# Side-chain chemistry of a minibinder against a copper A binding domain

How does a small helical protein cover a surface that is part oily, part charged, and charged with both signs? The target is the cytochrome oxidase subunit II copper A binding domain-containing protein from Alicyclobacillus. Its site mixes arginines on strands and aspartates on a helix with valines, phenylalanines and exposed loop backbone.

Target sequence: MPRGGTWLALAGAAVLSAGCGAQGGGGTPADQVPKDAQVVHVTATDWKWQLDRTSVQAGRPVDFVVQSKEGTHGFSIVGTNISQAVTAGDAPVHVVWTPEHPGRYVIRCDIFCGAGHDDMFTSITVTP

Starting binder, 68 residues: MPPLTPEEEEKFARLFRQYVRENGKVDEDSFALYLQERLPDEEVDRLLPEFFRLFREDPEYFERLARQ

All structures and binding outcomes here are computed predictions, not measurements. Substitutions are always in the binder, and each mutant is compared with the baseline, the best design so far.

## Asn23Glu/Gln36Val

Here Asn23Glu/Gln36Val is examined. Predicted binding is enhanced, and the mutant becomes the baseline. On helix 2, Gln36 only grazes target Val78, Arg104 and Val106, whereas valine settles against Arg104, perhaps suiting its aliphatic stem. Position 23, on helix 1, makes no lasting contact either way, but the two effects are not separated here.

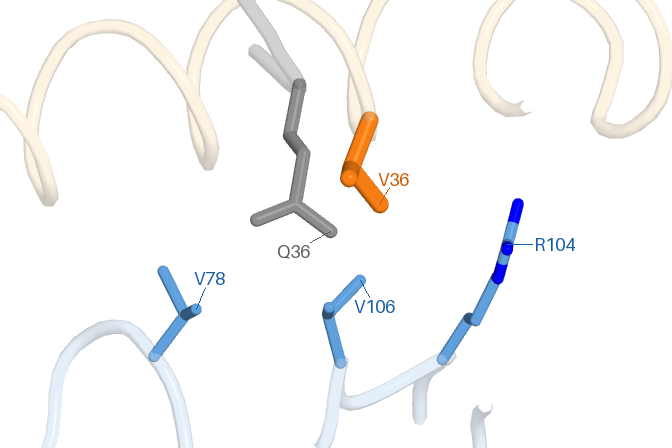
Gln36Val, with the old side chain gray, the new one orange, and target Val78, Arg104 and Val106 blue. Dashes in these pictures mark polar contacts in a single prediction; some don't hold up in repeat predictions, and the text doesn't count them.

## Val44Thr/Phe52Asn

Honestly, the Val44Thr/Phe52Asn mutant looks like a long step backward in the prediction. No reliable binding pose emerges. In the baseline's helix 3, Val44 merely brushes target Arg104, while Phe52 lies against target Arg108 and Asp118. A small amide probably cannot replace that broad aromatic face.

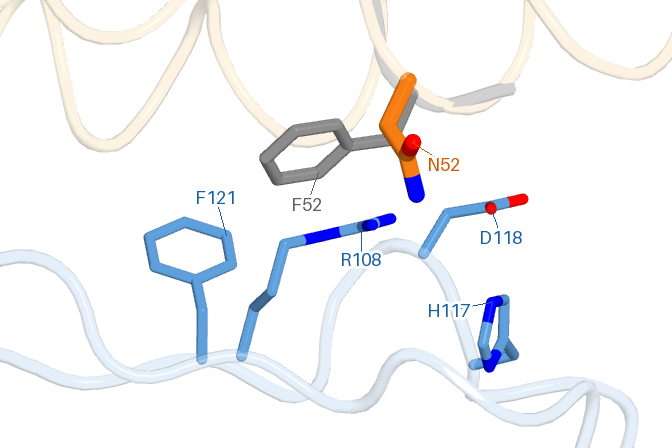
Phe52Asn overlaid on the baseline pose, with target Arg108, His117, Asp118 and Phe121.

## Ala32Trp/Phe52Asp/Arg56Glu

Once Ala32Trp/Phe52Asp/Arg56Glu is in place, the binder is predicted to bind far more loosely. It cannot be placed with confidence. The Phe52 ring disappears, as does the salt bridge from Arg56 to target Asp118, and both new carboxylates could repel that aspartate. Tryptophan may also crowd target Val78, which Ala32 just reaches.

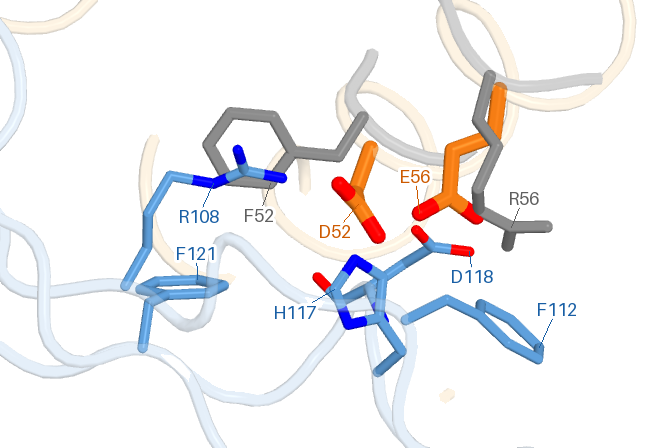
Phe52Asp/Arg56Glu overlaid on the baseline pose, with target Arg108, Phe112 and Asp118.

## Phe51Ala

Here Phe51Ala is examined. Computed binding is greatly enhanced, and the substitution is carried forward. Neither side chain at this helix 3 position holds a steady contact with the target, so contacts do not explain the gain. Removing the ring might let the binder's helices settle differently.

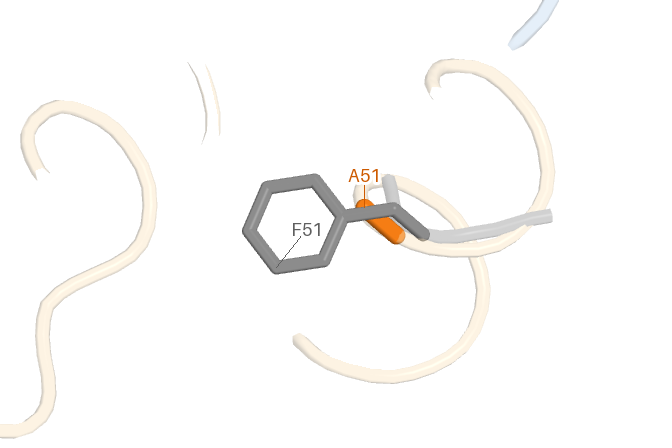
Phe51Ala, with no target residue close enough to draw.

## Val44Thr

The Val44Thr mutant honestly looks like a wash in the prediction, and the baseline keeps valine. Both of these similarly sized, branched residues only skim target Arg104. This points to Phe52Asn as the likely cause of the earlier Val44Thr/Phe52Asn loss.

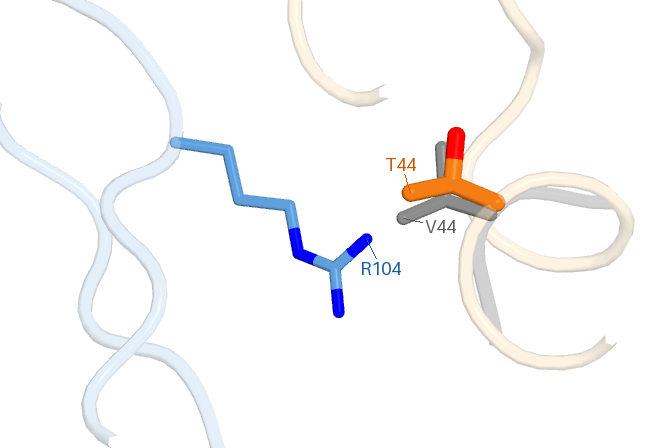
Val44Thr beside target Arg104.

## Asp41Ala

Once Asp41Ala is made, the binder is expected to hold the target much more loosely. Asp41, on helix 3, rests against target Arg104 and forms a salt bridge with it. Alanine has no charge and hardly reaches the arginine, so the ion pair appears important.

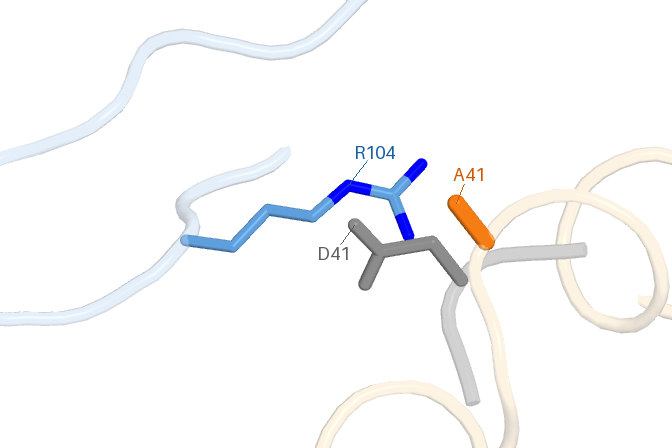
Asp41Ala beside target Arg104.

## Asp29Gln

Here the substitution is Asp29Gln, and modelled binding is diminished. Asp29, on helix 2, sits against target Val78 and hydrogen-bonds to the backbone of target Gly79. Glutamine keeps only glancing contact with both, possibly because its extra methylene carries the polar group out of position.

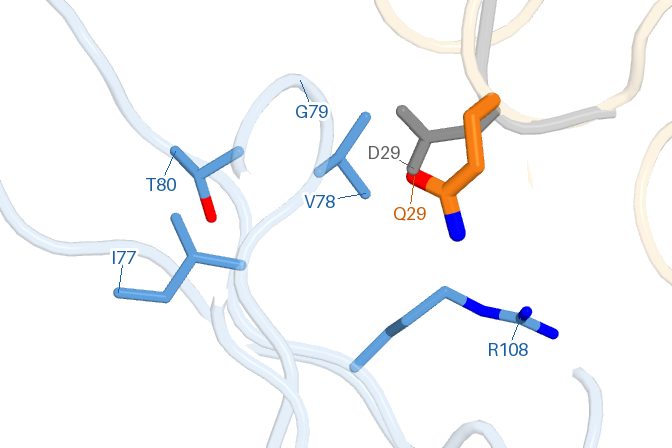
Asp29Gln near target Val78, Gly79, Thr80 and Arg108.

## Asp29Asn/Val36Gln

Frankly, the Asp29Asn/Val36Gln mutant looks like a step backward in predicted binding. Asn29 stays against target Val78 but lacks the Gly79 hydrogen bond. Gln36 gains one to the backbone of target Arg104, which may not repay the cost of desolvating an amide. Either substitution could be responsible.

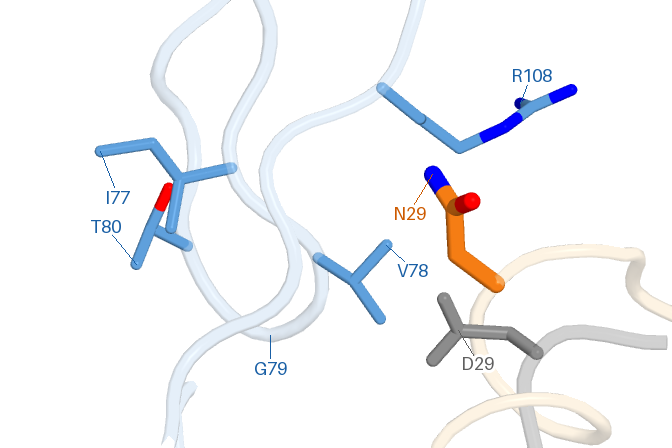
Asp29Asn near target Val78, Gly79, Thr80 and Arg108.

## Asp29Asn/Leu33Phe/Val44Thr

Once Asp29Asn/Leu33Phe/Val44Thr is introduced, the binder is predicted to bind more tightly, and all three substitutions join the baseline. This time Asn29 hydrogen-bonds to the backbone of target Gly79 and Thr80; an amide can donate as well as accept. Along helix 2, Phe33 covers target Val78 and Gly79, where leucine met only Gly79. Thr44 still skims target Arg104 and made little difference alone, so the gain probably comes from helix 2 fitting the target loop better.

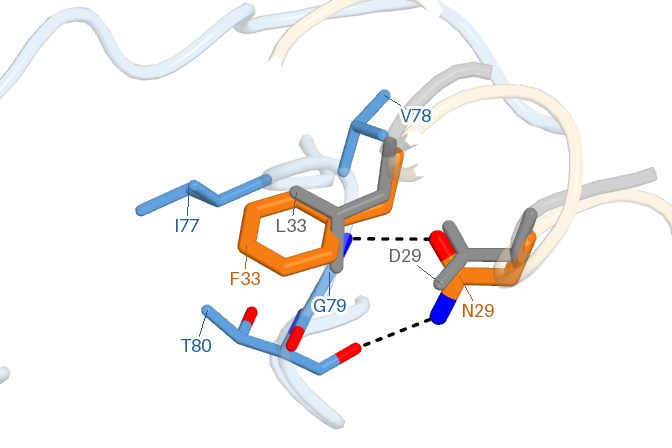
Asp29Asn/Leu33Phe with target Ile77, Val78, Gly79 and Thr80.

## Asn29Tyr/Arg56Ile

Here Asn29Tyr/Arg56Ile is examined. Predicted binding is sharply diminished, leaving no trustworthy pose. Tyrosine is probably too large to reproduce the backbone hydrogen bonds of Asn29. Isoleucine cannot pair with target Asp118 as Arg56 does, and may fall short of target Phe112.

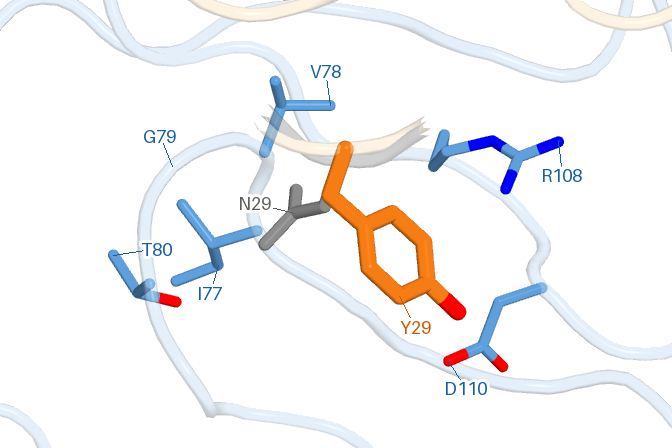
Asn29Tyr overlaid on the baseline pose, with target Val78, Gly79, Thr80 and Arg108.

## Met1Pro/Phe33Arg/Val36Gln

Honestly, the Met1Pro/Phe33Arg/Val36Gln mutant looks like a setback as modelled. Pro1, at the binder's tip, leans on target Asp119, and both Arg33 and Gln36 hydrogen-bond to the backbone of target Arg104. Position 33, however, gives up target Val78. Added polar contacts may be a poor trade for that nonpolar cover.

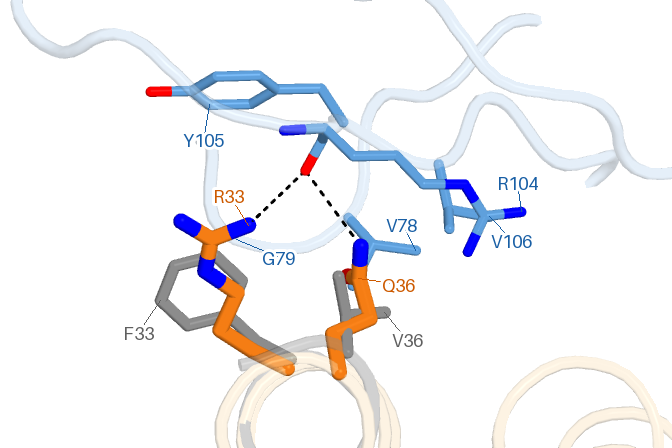
Phe33Arg/Val36Gln with target Val78, Gly79, Arg104 and Val106.

## Val36Met

With Val36Met in place, the binder is expected to bind far more loosely. Valine sits against target Val106, while methionine also reaches target Val78 and Tyr105. Meanwhile binder Ala32 loses its contact with Val78. The longer side chain touches more, but may push helix 2 out of its seat.

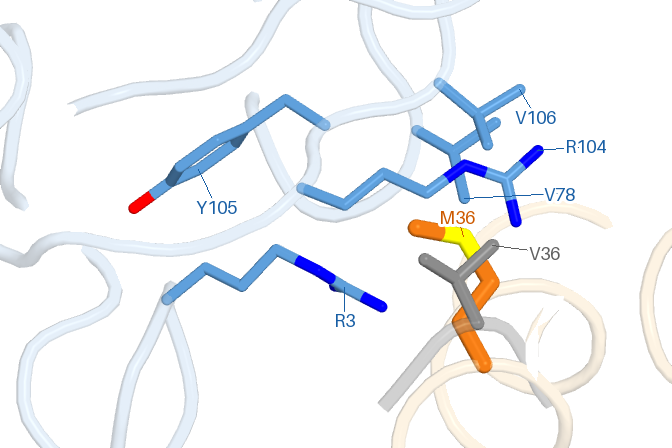
Val36Met among target Val78, Arg104, Tyr105 and Val106.

## Glu28Arg/Phe33Met/Leu48Val

Here the mutant is Glu28Arg/Phe33Met/Leu48Val. Computed binding is greatly diminished, and the pose becomes uncertain. Glu28, on helix 2, forms a salt bridge with target Arg108, so arginine would bring like charges together. Methionine gives up the flat ring over the target loop, and valine shortens a helix 3 side chain that reaches target Val106 and Phe121. Any of these could contribute.

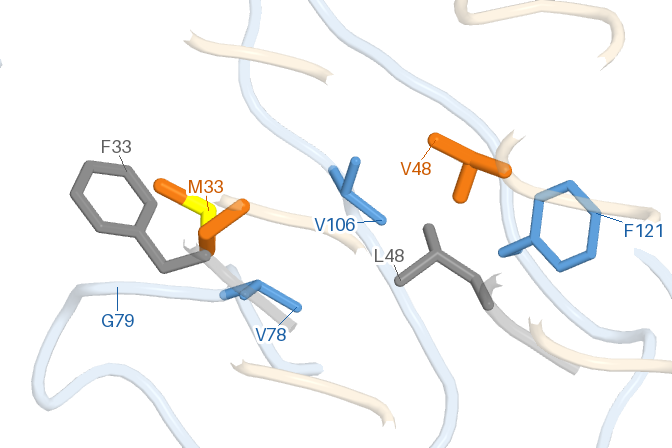
Phe33Met/Leu48Val with target Val78, Gly79, Val106 and Phe121.

## Phe62Leu

The Phe62Leu mutant honestly looks like an improvement in predicted binding, and it becomes the baseline. Position 62 lies on helix 4 and has no persistent target contact before or after. The interface offers no explanation, though a change in the binder's own packing is conceivable.

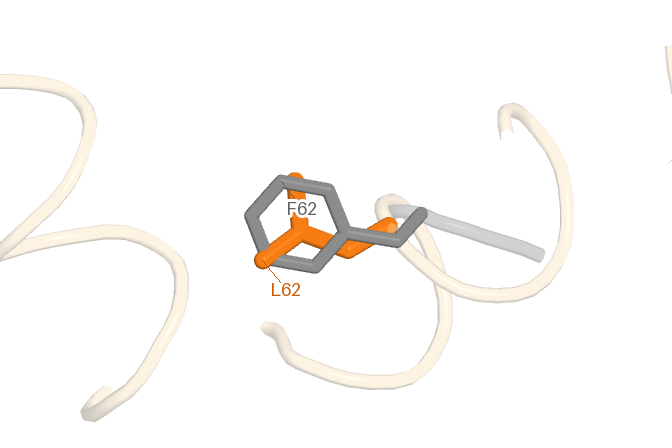
Phe62Leu, with no target residue near enough to show.

## Arg56Ser

Once Arg56Ser is made, the modelled binder holds on far more loosely. Arginine lies against target Phe112 and pairs with target Asp118; serine does neither. Binder Glu57 also ends up near Asp118, a likely repulsion. This isolates position 56 and suggests that it contributed to the losses with Arg56Glu and Arg56Ile.

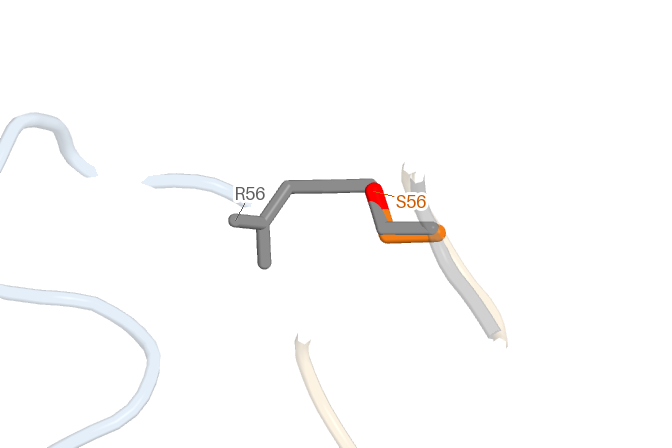
Arg56Ser, with the old binder overlaid on the new pose and no target residue close enough to draw.

## Pro49Lys

Here Pro49Lys is examined, and predicted binding is diminished. Pro49, on helix 3, fits against target Asp118, Asp119 and Phe121. Lysine gains a salt bridge to Asp119 but leaves Phe121, which binder Phe52 now touches, and binder Glu57 approaches Asp118. The compact fit seems worth more than the new ion pair.

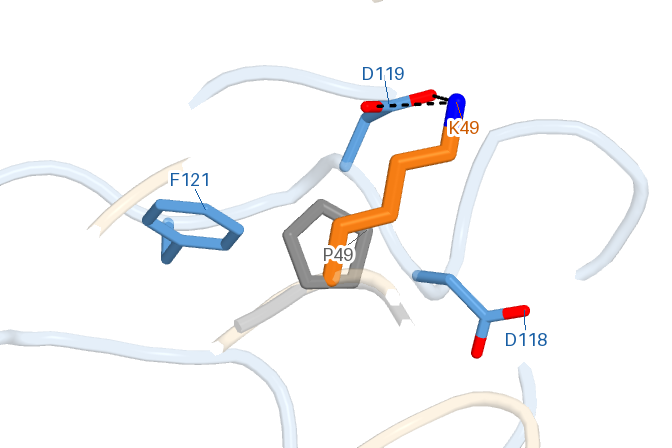
Pro49Lys with target Asp118, Asp119 and Phe121.

## Met1Pro/Arg17Gln/Pro49Tyr

Frankly, the Met1Pro/Arg17Gln/Pro49Tyr mutant looks like a step backward in the prediction. Pro1 meets target Asp119, while position 17, on helix 1, stays off the interface. Like lysine, Tyr49 loses target Phe121, and binder Glu57 again nears target Asp118. The repetition implicates position 49 without proving it.

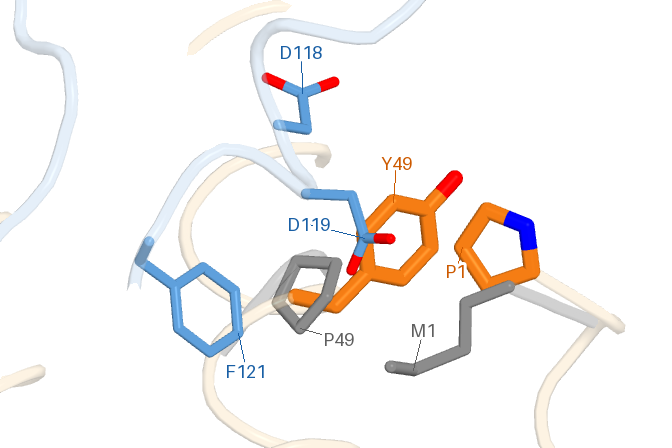
Met1Pro/Pro49Tyr with target Asp118, Asp119 and Phe121.

## Asp45Gln/Pro49Tyr

Once Asp45Gln/Pro49Tyr is introduced, the binder is predicted to bind far more loosely, with no dependable pose. In the baseline, Asp45 on helix 3 pairs with target Arg104 and touches target Phe121. Removing its charge plausibly compounds the cost of Tyr49, although Asp45Gln is never tested alone.

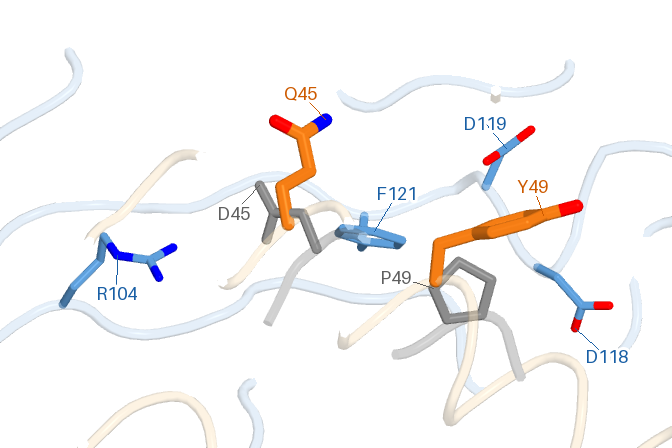
Asp45Gln/Pro49Tyr with target Arg104, Asp118, Asp119 and Phe121.

## What this target wants from a binder

The best design is the baseline reached with Phe62Leu. It carries Asn23Glu/Asp29Asn/Leu33Phe/Gln36Val/Val44Thr/Phe51Ala/Phe62Leu, has a confidently modelled interface, and is predicted to bind far better than the start.

Final sequence: MPPLTPEEEEKFARLFRQYVREEGKVDENSFAFYLVERLPDEETDRLLPEAFRLFREDPEYLERLARQ

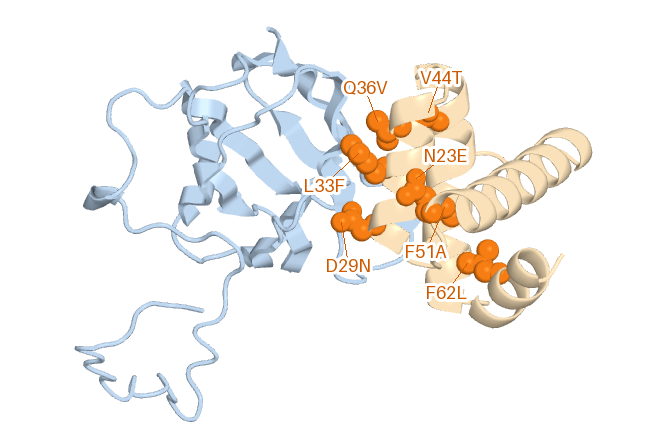
The final complex, with the target pale blue, the binder pale orange and side chains that differ from the start as orange spheres.

The predictions favor matched charges: binder Asp41 and Asp45 at target Arg104, binder Glu28 at target Arg108, and binder Arg56 at target Asp118. Single substitutions support Asp41 and Arg56, while the evidence for the other two comes from combined mutants.

On helix 2, they favor a short amide at 29 for the backbone of target Gly79 and Thr80, an aromatic ring at 33 over target Val78 and Gly79, and small nonpolar residues at 32 and 36. On helix 3, they favor Leu48 and a compact Pro49 around target Phe121, with the Phe52 ring against target Arg108 and Asp118. Away from the interface, smaller replacements for phenylalanine at 51 and 62 help for reasons the contacts do not reveal.

The predictions disfavor removing or reversing the charges at 28, 41, 45 and 56, placing a small polar residue at 52, and lengthening the side chains at 29, 36 or 49. Extra contacts are no guarantee of better predicted binding when they displace a close fit.